# Shaping a nanobody against a Photorhabdus tail fiber assembly protein

A tyrosine stands out from a helix of our target, a tail fiber assembly protein from Photorhabdus, with two asparagines close by. Our binder is a nanobody that reaches this helix with all three CDR loops. Every structure and every shift in binding here comes from computation, not measurement.

The target sequence, possibly a single domain, is: MDRITMNYYLNIVTGAIHGFDDSQIHLIMDDFRKLTPEEEYNHLHPKPSKEQLIKEADFEKHLLLSNANNYITPLQDAIDLNMATDEEKSLLVALKRYRILLNRIDVSLAPDINWPEKPA

The starting nanobody is: DVQLQESGGGSVQAGGSLTLSCTASGLDFKFTSMGWYRQAPGKERELIATILNNGEIFYKDSVQGRFIITRDNTGDNTKSTVTLQMNRLKPEDTAVYYCNTDSFIEKTNTWGQGTRVTVSS

Predicted structure:
């Protein structure tokens, strides 16, 4: 259990947001309005920047490519040796198409990215 | 049927540690990636750590160096236990944590029920 709880207030004159614990209640001035729960949440969890969104998209793109490649390599080997089942052939085609679409993703367009559908 | 069961959630003070565990069955885990996602209040679910079927590990920057994912497959890859050791926890780590399986060969993307983690300041 927390021994210190912070409460957040908006200074309606300056626009600044201030946090006070129970020992600081006397510092709250008449120009301060208590934040709603939603406002408090948004203050404590600011929206990511464009740069952060791009970095997150780049992470996702690399992860998806690495995952797809892990399946593609052994499937390609099976096809190269004429040992692939029909199901394996179909999966390889789908994964290669998926990889092509992933490589075409421009992460600078984050968050407006249309991620290709994972093969079923 | 794929079965996932998360455990290890709870409340800790900032700076503390927790270990999450996920036991999974019902797939061939030789061909399955396992991951941990979290969802903070009012936010979308986000991947924080994953271990691919070949053992390659990815961490989101916000947890890199603090969280450690490990996986142990047993029963000739019919069962998998995935662990997330969370160290130096911060209030922003407060979320419901979900275990996830993903496989192109098994054609599955399955989620657990989640385990709640609360980090107090």

Numbering is sequential along each chain, not by an antibody scheme. The tyrosine is the target's Y71, and the asparagines are its N67 and N70. Each design makes one change to the incumbent, the best nanobody so far.

## Design 1: E56Q

Would you label E56Q a predicted gain, loss or neutral change for binding?

Result: Neutral, so the incumbent stays. The binder's E56, in CDR2, only grazes target S66 and N70, and glutamine grazes S66 alone. The charge seems to matter little at this edge.

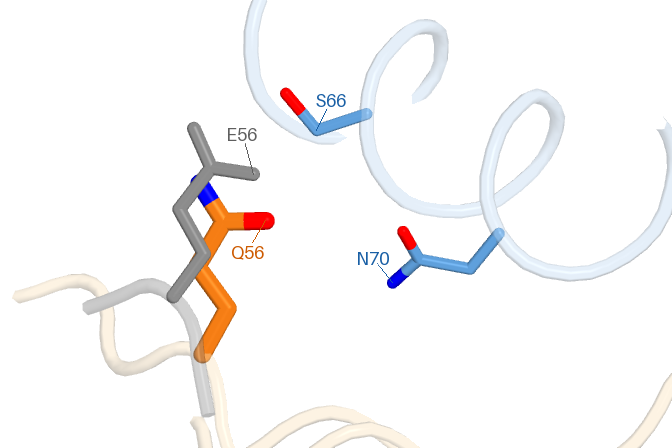
E56Q beside target S66 and N70, with the old side chain gray, the new one orange and target residues blue. Here and below, any dashes link polar atoms that lie close in one sampled model; some don't hold up in repeat predictions, and the text doesn't count them.

## Design 2: L52F

Does L52F strengthen the binder's predicted hold on the target?

Result: No, it weakens it sharply, and we keep leucine. The binder's L52, in CDR2, rests against target S66 and N67. With phenylalanine, no reliable binding arrangement emerges. The ring may be too bulky so close to the helix.

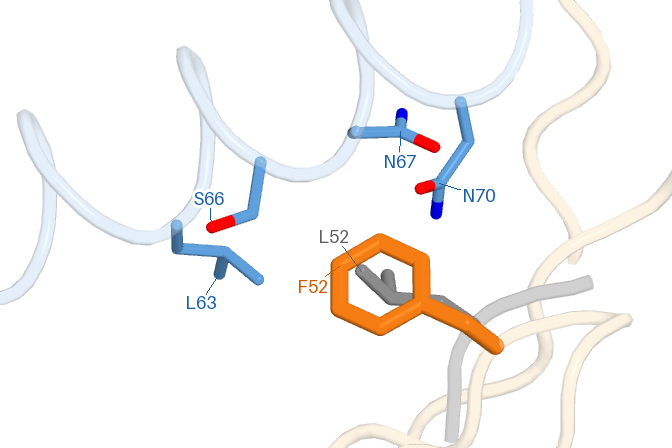
L52F, laid onto the earlier design's pose, with target L63, S66, N67 and N70.

## Design 3: Y59V

Could you judge whether Y59V makes a better or a worse binder in the model?

Result: A better one, and the new incumbent. Tyrosine and valine at this CDR2 position both merely brush target F59, so direct contact does not explain the gain. The binder's L52 now also reaches target L63, hinting that the loop settles differently.

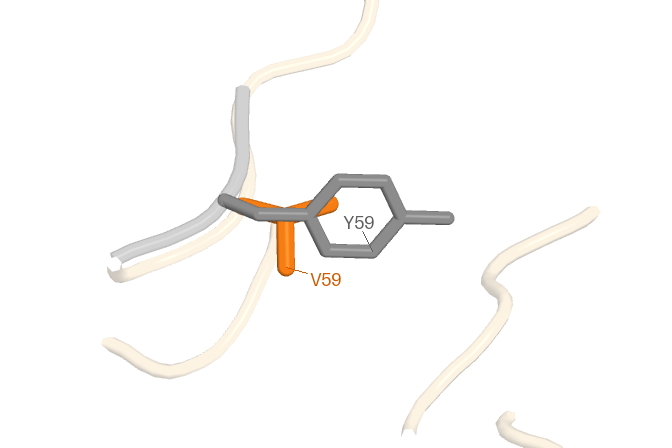
Y59V, with no target residue close enough to be drawn.

## Design 4: T32D

Is T32D a gain, a loss or neutral for predicted binding?

Result: A loss, so threonine stays. Both side chains at this CDR1 position make only glancing contact with target Y71, but the binder's N53 stops packing against that ring. A negative charge without a partner may unsettle the neighboring loops.

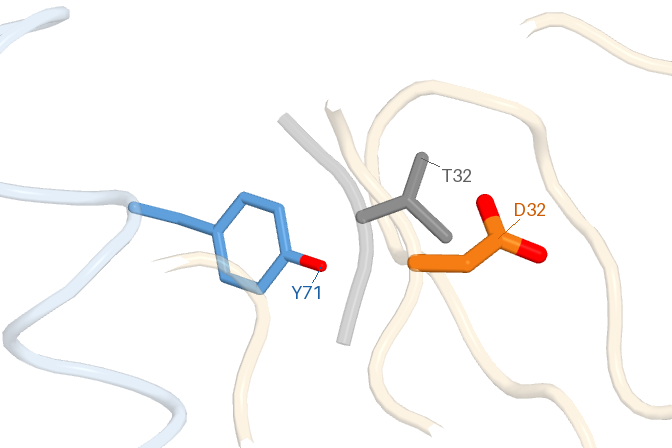
T32D beside target Y71.

## Design 5: S33N

Is S33N expected to tighten the binder's grip?

Result: Yes, and it becomes the incumbent. The binder's S33, in CDR1, hydrogen-bonds to target N67 in the starting model, but by now only skims N67 and Y71. Asparagine makes the bond to N67, plausibly because its amide reaches farther and can both donate and accept.

Elsewhere, the binder's K107 gains contact with target E87, while its N53 leaves target Y71 and its D102 loses a salt bridge to target K118.

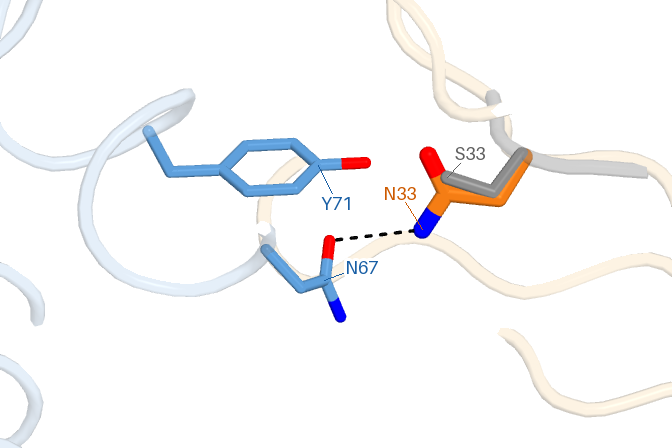
S33N with target N67 and Y71, the old binder laid onto the new pose.

## Design 6: F104Q

Do you expect the model to rate F104Q a better or a worse binder?

Result: A far worse one, and it is dropped. The binder's F104, in CDR3, nestles among target Y71, L91, L95 and P119. Glutamine still lies against Y71 and adds backbone-mediated hydrogen bonds with Y71 and P119, but gives up the leucines. The binder's K107 also loses target E87, although its D102 regains target K118. Polar bonds appear to be poor payment for an underfilled hydrophobic pocket.

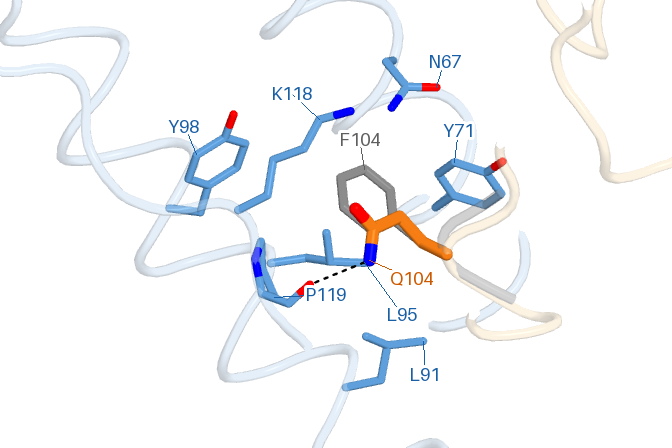
F104Q with target N67, Y71, L91, L95, Y98, K118 and P119.

## Design 7: L52I

How would you label the predicted effect of L52I: gain, loss or neutral?

Result: A large loss, so leucine remains. The binder's L52 lies across target L63, S66 and N67, whereas the isoleucine variant cannot be placed with confidence. Isoleucine has the same volume but branches nearer the backbone, which suggests that shape matters here as well as size.

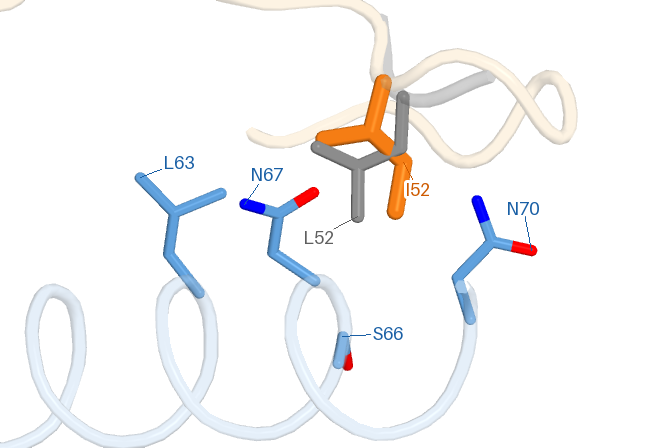
L52I with target L63, S66, N67 and N70.

## Design 8: N54S

Does N54S strengthen binding in the model?

Result: No, it weakens it, and the incumbent stands. The binder's N54, in CDR2, both hydrogen-bonds to target N70 and packs against it. Serine keeps the bond but not the packing. The pose also shifts, with the binder's framework K43 moving from target Y41 to H45. Asparagine's larger surface probably helps seat the loop.

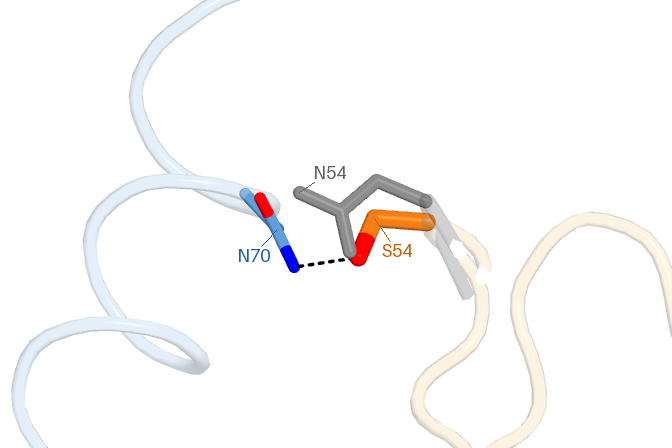
N54S beside target N70.

## Design 9: N33L

Would you say N33L yields a better or a worse predicted binder?

Result: A much worse one, so we keep asparagine. Leucine is similar in size but cannot hydrogen-bond to target N67, and hardly reaches it. The binder's L52 also loses target L63, and its K107 loses target E87. Added contacts from its D102 and F104 to target K118 do not compensate. Target N67 seems to need a polar partner.

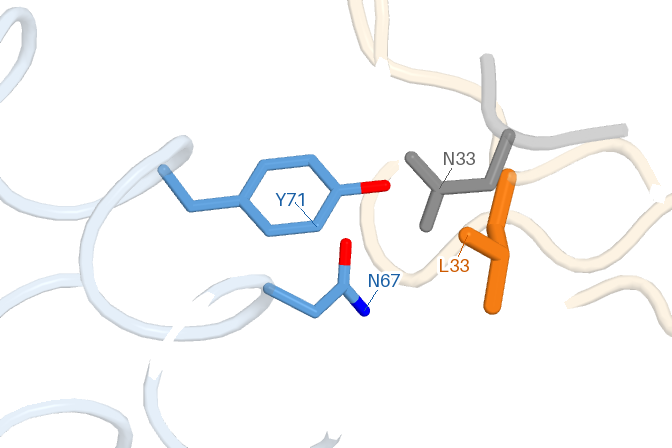
N33L with target N67 and Y71.

## Design 10: F58H

Gain, loss or neutral: what is the prediction for F58H?

Result: A loss, and phenylalanine stays. The binder's F58, in CDR2, spreads over target F59, H62, L63 and S66. Histidine holds only F59 and L63, and the binder's N53 loses its hydrogen bond to target N70. The smaller, more polar ring likely covers this largely hydrophobic patch less well.

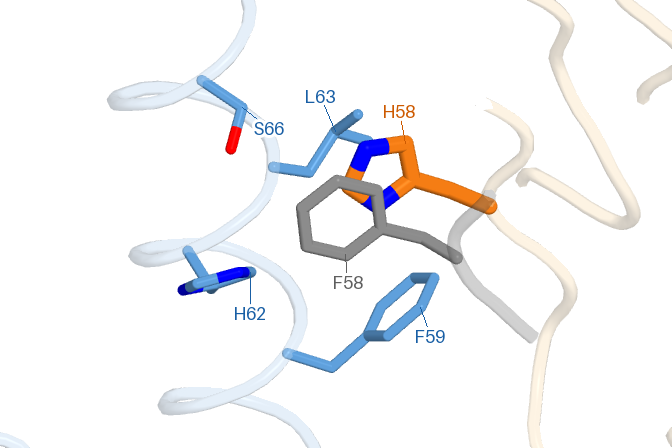
F58H with target F59, H62, L63 and S66.

## Design 11: S103L

Does the model give the binder a firmer hold with S103L?

Result: No, a far weaker one, so serine stays. Neither side chain at this CDR3 position does much directly: serine grazes target Y71, and leucine grazes target K118. But the binder's F104 picks up target L64, N67 and A68, while its F31 loses a backbone hydrogen bond to target Y71. Its L47 and L52 also come off target F59 and L63. The added bulk may reposition CDR3 at the expense of the remaining interface.

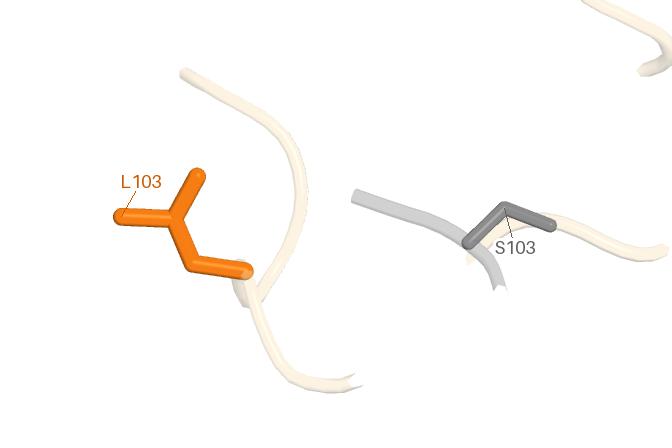
S103L, the old binder laid onto the new pose, with no target residue close enough to be drawn.

## Design 12: F104L

Can you assess whether F104L is computed to be a better or a worse binder?

Result: A worse one, and it is not kept. Leucine packs against target Y71 and adds a backbone hydrogen bond to it, but misses target L91, L95 and P119, which phenylalanine reaches. The drop is milder than with glutamine, suggesting that hydrophobicity helps but the pocket also wants the ring's reach.

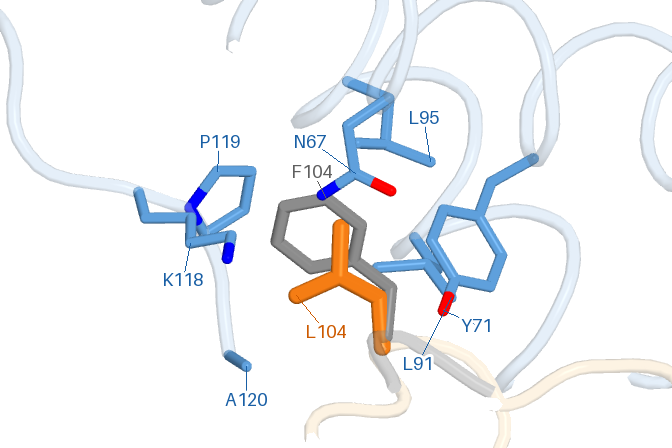
F104L with target N67, Y71, L91, L95, K118, P119 and A120.

## Design 13: N33W

Should we label N33W a predicted gain, loss or neutral change?

Result: A large loss, so asparagine remains. Tryptophan presses on target N67, Y71 and K118, yet forfeits the hydrogen bond to N67. The binder's F104 leaves target L91 and picks up N67 and A68, and its K107 loses the salt bridge to target E87, though its D102 regains K118. As with leucine, the missing bond is a likely cost, here perhaps compounded by crowding.

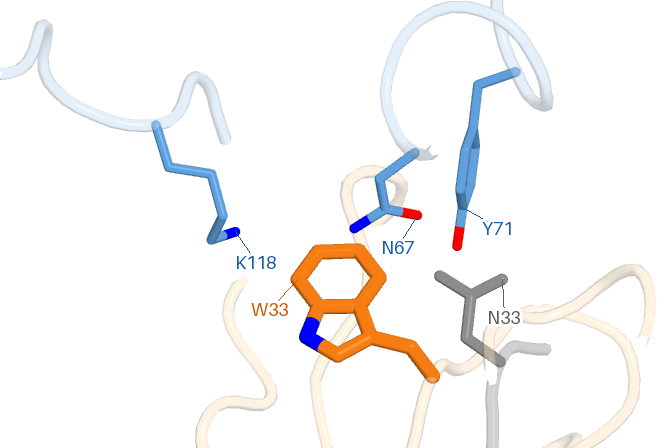
N33W with target N67, Y71 and K118.

## Design 14: E56Q

On the present incumbent, does E56Q strengthen predicted binding?

Result: No, binding stays roughly where it is, and we keep glutamate. The binder's E56 skims target S66, while glutamine skims S66 and N70. The binder's K43 slips off target Y41 at no evident cost.

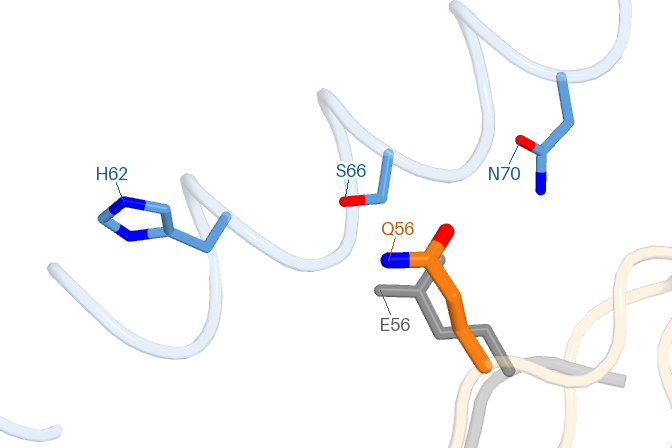
E56Q with target H62, S66 and N70.

## Design 15: N53F

What is your assessment of N53F: a better or a worse predicted binder?

Result: A better one, and it takes over as incumbent. The binder's N53, in CDR2, hydrogen-bonds to target N70. Phenylalanine trades that bond for packing against both N70 and Y71. The binder's E56 now hydrogen-bonds to target N70, and its F104 gains target K118, while its K43 leaves target Y41. The trade probably pays because the ring covers the tyrosine while the binder's N54 and E56 satisfy N70.

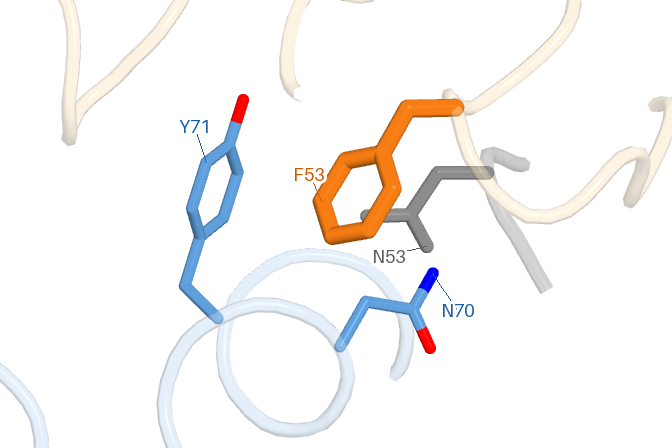
N53F with target N70 and Y71.

## Design 16: L52G

Where does the prediction put L52G: gain, loss or neutral?

Result: A large loss, and the incumbent stays. Glycine removes the side chain that covers target L63, S66 and N67, and no trustworthy pose is found. It may leave a cavity and loosen CDR2. Since larger, rebranched and absent side chains all fare badly, leucine's particular fit seems to be what counts.

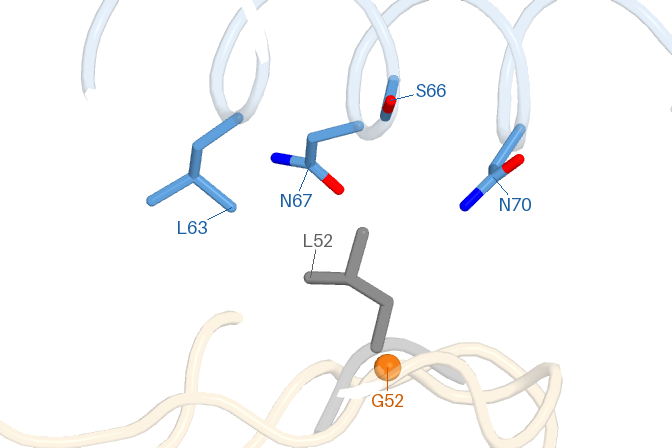
L52G, laid onto the earlier design's pose, with target L63, S66, N67 and N70.

## What this target wants

The best design carries S33N/N53F/Y59V. It is predicted to bind far better than the starting nanobody, and its interface is modelled with confidence.

Its sequence is: DVQLQESGGGSVQAGGSLTLSCTASGLDFKFTNMGWYRQAPGKERELIATILFNGEIFVKDSVQGRFIITRDNTGDNTKSTVTLQMNRLKPEDTAVYYCNTDSFIEKTNTWGQGTRVTVSS

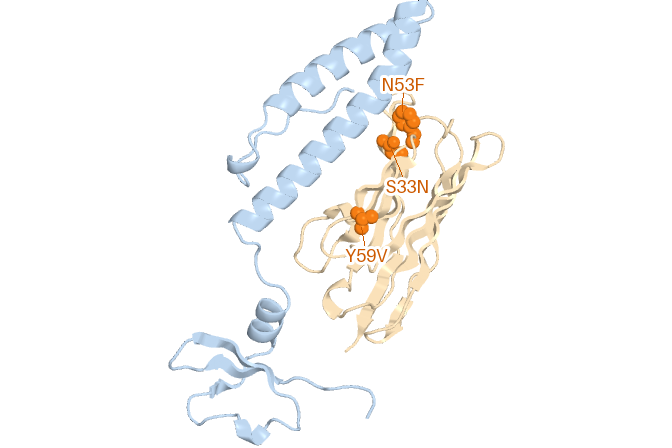
The whole final complex, target pale blue and binder pale orange, with side chains that differ from the start as orange spheres.

The predictions favor a binder that surrounds target Y71 with hydrophobic side chains, here F53, F104 and I105, while F31 adds a backbone hydrogen bond. Binder position 104 does best with an aromatic ring that also reaches target L91, L95 and P119. Along the helix, they favor leucine at binder position 52 against target L63, S66 and N67, and phenylalanine at 58 over target F59, H62, L63 and S66.

For the target's asparagines, the predictions favor matching amides: binder N33 for target N67, and binder N54 for target N70. Valine is preferred to tyrosine at binder position 59, apparently indirectly. Glutamate and glutamine perform alike at 56, though neither is compared with the other once F53 is present and E56 bonds to target N70.

The predictions argue against replacing the binder's L52, putting hydrophobic bulk at its positions 33 or 103, placing aspartate at 32, or shrinking its side chains at 54, 58 and 104. They also caution against chasing single contacts: the salt bridge from binder D102 to target K118 returns in several designs that fare far worse.